Designing a nanobody against a Flavobacterium phosphoglycerate mutase

A phenylalanine on one of the target's helices is the landmark of this site, with an arginine-rich stretch to one side and a short strand to the other. The target is phosphoglycerate mutase from Flavobacterium, possibly a single domain of it, and the binder is a nanobody of 124 residues. Every structure here is a prediction, and every binding outcome is computed from those structures rather than measured.

Target sequence: MTHNQPLNATTLFLIRHAEKLDDTKNTTLSAEGFERAEFWKNYFKDTKIDSFYSSGFQRARRTCQPMAFERDQQVNIYKNHQMDLKKIIEKKKGKTLLIVGHSNRIPTFINTLLGQEKYPEITEPEFGNLYIIKEIDGEISSQLIVPKKEENASV

Starting nanobody: QVQLQESGGGLVQTGGSLRLSCKASGRPFSEMDMAWSRQAPGKQREFVASINWDDDSTYYSGSVKGRFTVSRDNAKETVYLQMNDLKPEDSAVYYCAALVLEDAGDLYILRRYWGRGTQVTVSS

Predicted starting complex, target first:
């Protein structure tokens, strides 16, 4: 079956916080970082996102805040920098979520979900990675893309 | 809990300027990220500009960058939007918003509060 079947897909989009201003503990976005937050807003402009999640650090919050704000949507802040993607998928069946995190956390969240070491730690200066996780009827798939300027999300 | 009062809207000719104000109350002003959005009839509300409480960093949508300036006065608990070189497509109801971090048990919520809006109309 390849056509017109409704998909009850649960979709997770995971991105790293955008470029930071400096190396202080709770630093904000640099000018480049604010430009990247705008890029993500435009990239996802035609994609319904049911919930936004971010770490508590301001660089993470500010990466999704422009698009969440434009959509009149709240941002949920996961506590202790921890997120269990399996539990989120179970609670949010059929929904599309955007999750903003950190270079040393996002691959770990995904690899734990997959049960394998598929994705390495994100290195500097990788700020453009988009991890796409889909769950359909218990089957989980993942892909990593680096969207180009002027592209829109296909999901 | 948070109350926002906008003022300064009105009718202006293309190329003109207006300054909007938004007075905030109900929570400490120095802990609010403040923002402006706008909504034209039949269109979705769109982000205009924001200013963060902790470092006064600002962010602007591409459509207003270079023409609008957001600023704030903590002593007056007021955020401002200076709008220059106005165009007919800037006509909208302008809304002030505050973003406040609130503890919701299992999560924190970055909760948003809206003002009632002020009309800006730019004539050709």
């Amino acid at each position: 079956m390849t056509h017109n079947q409704p998909l009850n897909a649960t979709t997770l989009f995971l991105i790293r916080h955008a470029e930071k201003l400096d190396d202080t503990k709770n630093t904000t976005l640099s000018a480049e970082g604010f430009e990247r937050a705008e890029f993500w807003k435009n990239y996802f402009k035609d994609t319904k996102i049911d919930s936004f999640y971010s770490s508590g650090f301001q660089r993470a919050r500010r990466t999704c805040q422009p698009m969440a704000f434009e959509r009149d949507q709240q941002v949920n802040i996961y506590k202790n920098h921890q997120m269990d993607l399996k539990k989120i998928i179970e609670k949010k069946k059929g929904k599309t979520l955007l999750i903003v995190g950190h270079s040393n956390r996002i691959p770990t969240f995904i690899n734990t979900l997959l049960g394998q070491e598929k994705y390495p730690e994100i290195t500097e200066p990788e700020f453009g990675n988009l991890y796409i996780i889909k769950e359909i009827d218990g089957e989980i798939s993942s892909q990593l893309i680096v969207p180009k300027k002027e592209e829109n999300a296909s999901v | 809990q948070v109350q926002l009062q906008e003022s300064g809207g009105g009718l202006v000719q293309t190329g003109g300027s207006l300054r909007l104000s938004c007075k905030a109350s109900g929570r400490p002003f120095s802990e609010m990220d403040m923002a402006w959005s706008r909504q034209a009839p039949g269109k979705q509300r769109e982000f205009v500009a924001s200013i963060n409480w902790d470092d006064d960093s600002t962010y602007y949508s591409g459509s207003v960058k270079g023409r609008f300036t957001v600023s704030r006065d903590n002593a007056k608990e007021t955020v401002y939007l200076q709008m220059n070189d106005l165009k007919p497509e800037d006509s909208a109801v302008y809304y002030c918003a505050a973003l406040v971090l609130e503890d919701a048990g299992d999560l924190y919520i970055l909760r948003r509060y809206w003002g009632r809006g002020t009309q800006v109309t730019v004539s050709s």

Residues are numbered sequentially along each chain, without an antibody numbering scheme. The landmark is target F69, surrounded at the start by nanobody A35, S37, F47, A97, L99, R112 and W114. CDR2 faces target Q58 and R62, while CDR3 pairs backbone to backbone with the strand at target V75 and I77. Each trial makes one substitution in the template, meaning the best design so far.

Trial 1. Y108→L changes a CDR3 tyrosine that lies against target I77 and K79 and forms a backbone hydrogen bond with I77. Predicted binding is weaker, and the template stays. The variant cannot be placed reliably on the target, so its contacts are unknown. Leucine has the same backbone groups, which suggests that the tyrosine side chain itself matters.

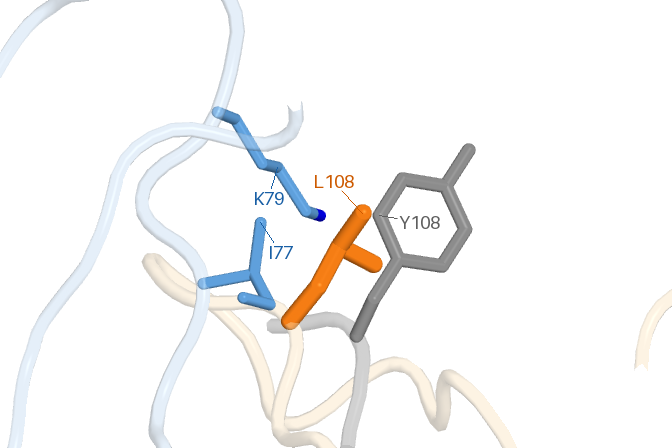
Y108→L beside target I77 and K79, with the old side chain in gray, the new one in orange and target residues in blue. Dashes in these pictures mark polar contacts in a single prediction; the description keeps to bonds found in a majority of the models.

Trial 2. N52→S shortens a CDR2 residue that rests against target R62. The variant scores above the template and replaces it. S52 hydrogen-bonds to target Q58, while hydrogen bonds from nanobody S57 to R62 and from nanobody R112 to the backbone of target D72 disappear. Either the new bond or the smaller side chain could account for the gain.

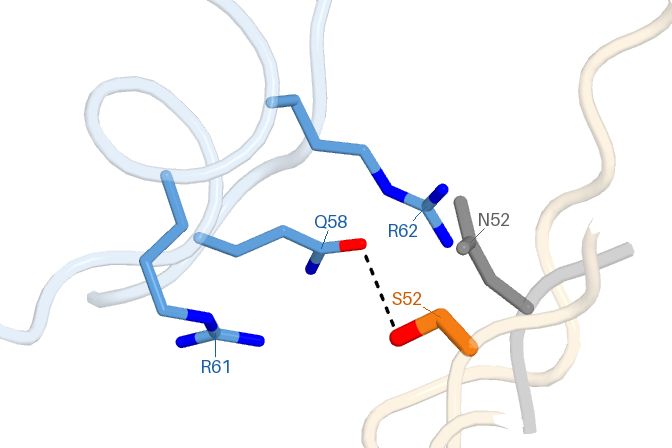
N52→S with target Q58, R61 and R62.

Trial 3. Y108→R puts a positive charge in place of the ring that contacts target I77 and K79. This design is predicted to bind more weakly and is set aside. Its position on the target is uncertain. Repulsion from K79 may contribute, but neutral leucine also falls short, so the simpler inference is that both lack the broad aromatic surface of tyrosine.

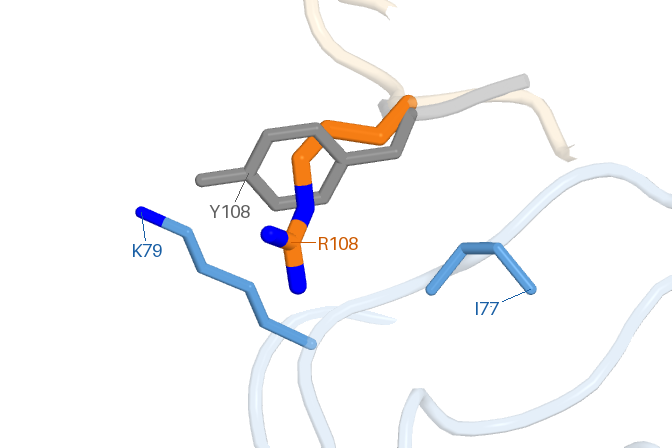
Y108→R with target I77 and K79.

Trial 4. S52→G removes the side chain that hydrogen-bonds to target Q58. Predicted binding is essentially unchanged, and the template keeps serine. G52 only grazes target R62, but the bonds from nanobody S57 and R112 lost in trial 2 return, and R112 also meets target Q73. The serine's bond thus seems dispensable or replaceable, and small size is what serine and glycine share.

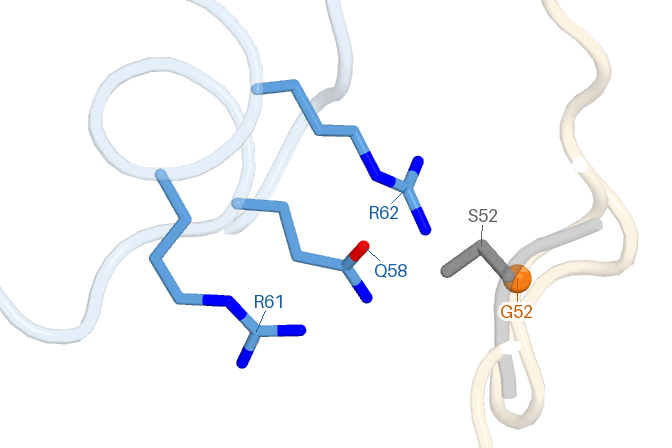
S52→G with target Q58, R61 and R62.

Trial 5. L107→G strips a CDR3 position of the side chain that leans on target N76 and Y78. The result scores far below the template, so leucine stays. No dependable arrangement of the complex emerges. Glycine offers no nonpolar bulk and loosens the backbone, and either could unsettle the neighboring strand pairing.

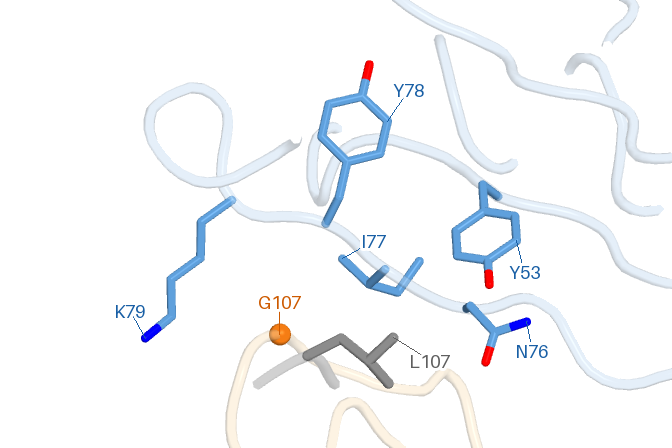
L107→G with target Y53, N76, I77, Y78 and K79.

Trial 6. S57→K alters a CDR2 serine that touches target T28, hydrogen-bonds to Q58 and reaches R62 through its backbone. Predicted binding is reduced, and the substitution is dropped. The model leaves the binding geometry in doubt. A long, positive side chain probably fits poorly where a small hydroxyl sits close to a target arginine.

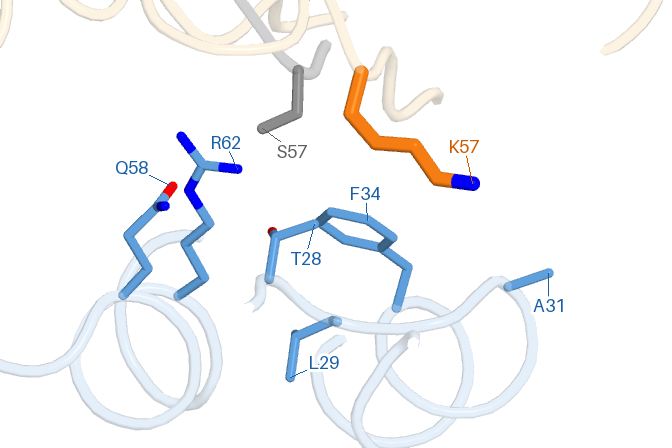
S57→K with target T28, F34, Q58, R62 and nearby residues.

Trial 7. L107→Q exchanges the leucine against target N76 and Y78 for a polar residue of similar size. Predicted binding is much weaker, leaving the template as it is. Again the variant has no trustworthy placement. Since glutamine supplies bulk and still fares badly, nonpolar character seems to be what this position needs.

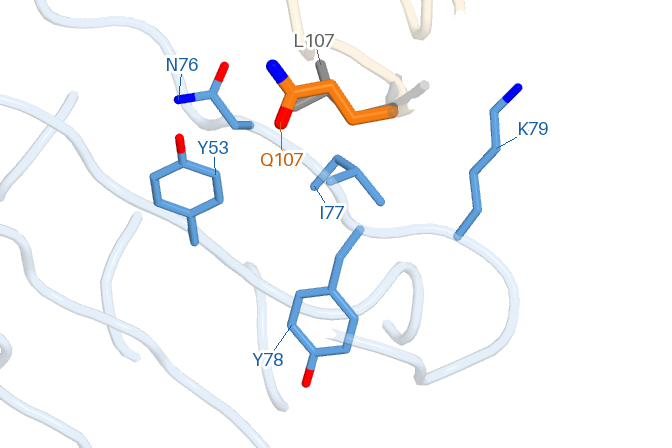
L107→Q with target Y53, N76, I77, Y78 and K79.

Trial 8. Y59→Q replaces a CDR2 tyrosine that sits against target F34 and P66 and hydrogen-bonds to E38. The variant is predicted to bind more tightly and becomes the template. Q59 gives up E38 but keeps F34 and P66, and it now lies along target R62, hydrogen-bonding to both its backbone and its side chain. A flexible amide can donate and accept hydrogen bonds, which likely suits this spot better than a rigid ring.

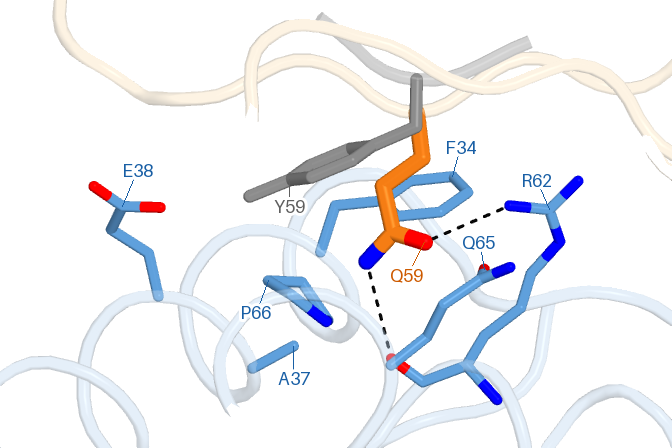
Y59→Q with target F34, E38, R62, P66 and nearby residues.

Trial 9. D54→E lengthens a CDR2 acid that, in the current template, hydrogen-bonds to target N26 and forms a salt bridge with R61. Predicted binding is improved, and E54 is carried forward. The salt bridge persists, while the N26 bond and the contact of nanobody R112 with target F69 are absent. The contacts do not explain the gain, though the extra reach may allow a more relaxed salt bridge.

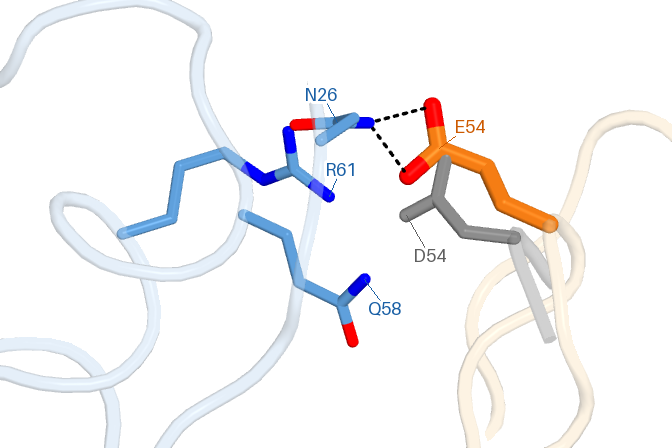
D54→E with target N26, Q58 and R61.

Trial 10. R111→Y changes a CDR3 arginine that now has no consistent contact with the target. Predicted binding is greatly reduced, so arginine is retained. Y111 settles against target Q74, nanobody S50 bonds to target Q65, and nanobody R112 regains F69. However, nanobody S37 loses F69, L99 loses Q65, and E54 loses its salt bridge with R61. Such scattered changes suggest that the whole binder shifts, perhaps because R111 helps shape the loop.

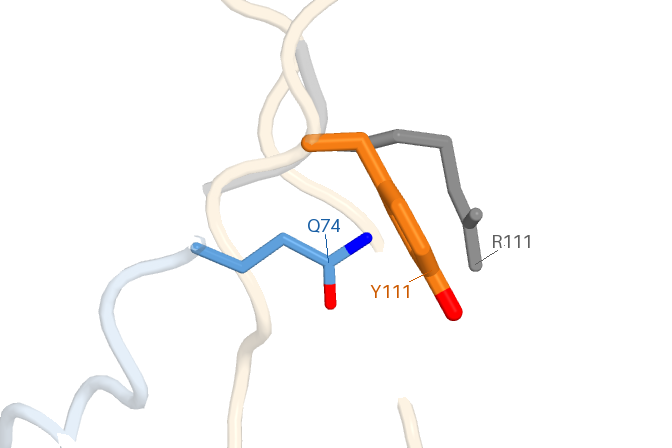
R111→Y with target Q74.

Trial 11. L107→I swaps the leucine, here touching target Y53, N76 and Y78, for its isomer. The two designs score about level, and the template keeps leucine. I107 contacts only N76. The aromatic neighbors therefore appear less important than having a branched, nonpolar side chain at this position.

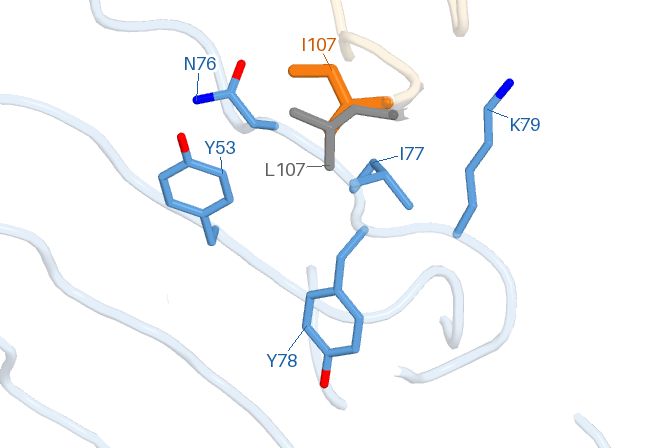
L107→I with target Y53, N76, I77, Y78 and K79.

Trial 12. I109→N makes a polar residue of the CDR3 isoleucine lying against target Q74. The variant is predicted to bind far more weakly and is discarded. N109 still touches Q74, so the contacts leave the loss unexplained. Isoleucine favors an extended backbone more than asparagine does, which may matter between Y108 and L110, the nanobody residues that pair with the target strand.

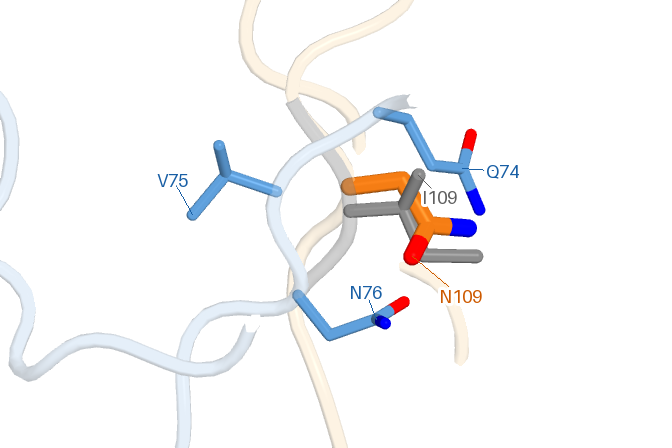
I109→N with target Q74, V75 and N76.

Trial 13. D55→N neutralizes a CDR2 aspartate that hydrogen-bonds to target Q58. It scores far below the template, which remains in place. N55 makes the same bond, so no lost contact accounts for the drop. A plausible cause is the missing negative charge, since target R61 and R62 can attract an acid even without a direct salt bridge.

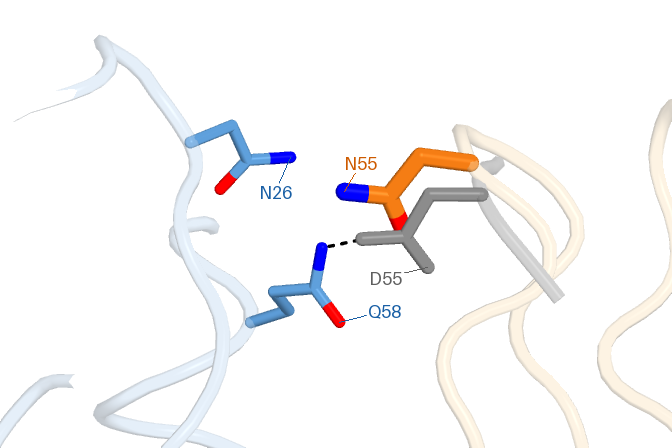
D55→N with target N26 and Q58.

Trial 14. L107→K brings a charged side chain to the leucine's place against target Y53, N76 and Y78. Predicted binding is far weaker, and the template is unaltered. K107 touches N76 and hydrogen-bonds to it, and nanobody R112 recovers its F69 contact. These additions evidently do not make up for the leucine. Glycine, glutamine and lysine all cost heavily while isoleucine does not, pointing to a need for hydrophobic bulk.

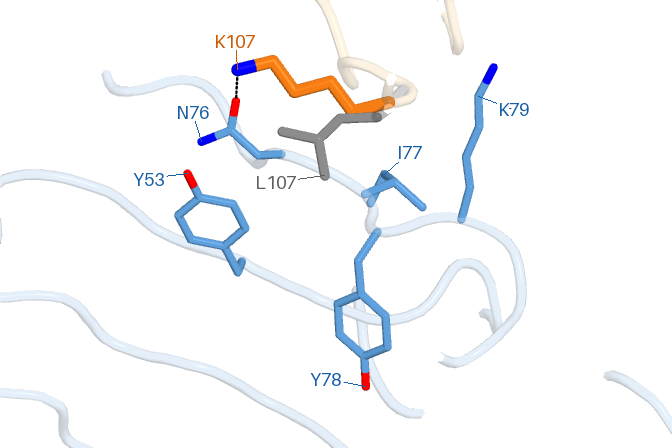
L107→K with target Y53, N76, I77, Y78 and K79.

Trial 15. R112→I replaces a CDR3 arginine that lies along target D72, Q73 and Q74, forming a salt bridge with D72 and a hydrogen bond to its backbone. Predicted binding is stronger, and this variant becomes the template. I112 rests against F69 and D72. Elsewhere, nanobody R45 gains a hydrogen bond to the backbone of target E70, and nanobody L107 loses target Y78. Nonpolar cover for F69 may be worth more than a salt bridge that competes with water.

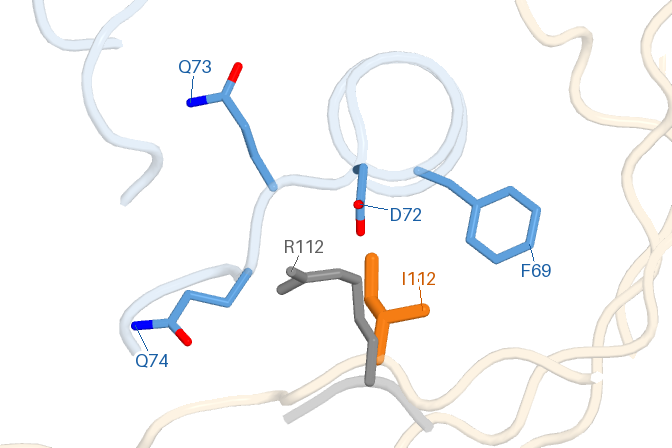
R112→I with target F69, D72, Q73 and Q74.

The best design overall combines N52→S, Y59→Q, D54→E and R112→I. It is predicted to bind far more tightly than the starting nanobody, and its interface is modelled with confidence.

Final nanobody: QVQLQESGGGLVQTGGSLRLSCKASGRPFSEMDMAWSRQAPGKQREFVASISWEDDSTQYSGSVKGRFTVSRDNAKETVYLQMNDLKPEDSAVYYCAALVLEDAGDLYILRIYWGRGTQVTVSS

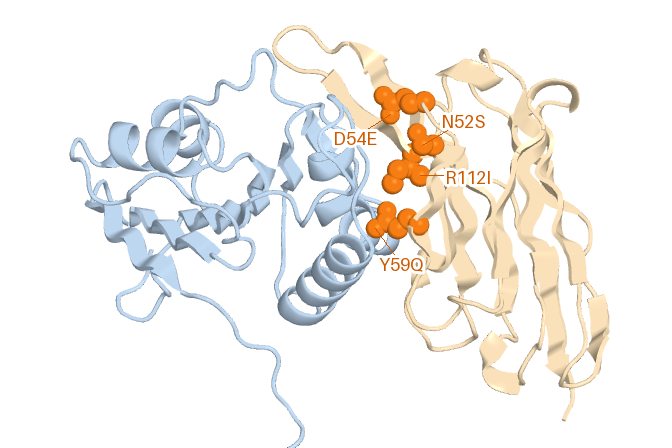
The final complex, with the target in pale blue, the nanobody in pale orange and the side chains that differ from the start as orange spheres.

For this target, the predictions favor a largely nonpolar cradle around F69, built from nanobody A35, S37, F47, A97, L99, I112 and W114. Along the target strand, they favor backbone pairing through nanobody Y108 and L110, with tyrosine at 108, leucine or isoleucine at 107, and isoleucine at 109. Facing target Q58, R61 and R62, they favor acids at nanobody positions 54 and 55, with glutamate preferred at 54, along with small residues at 52 and 57 and glutamine at 59. The changes to avoid, by the same predictions, are glycine or polar residues at 107, leucine or arginine at 108, asparagine at 55 or 109, lysine at 57, and tyrosine in place of R111.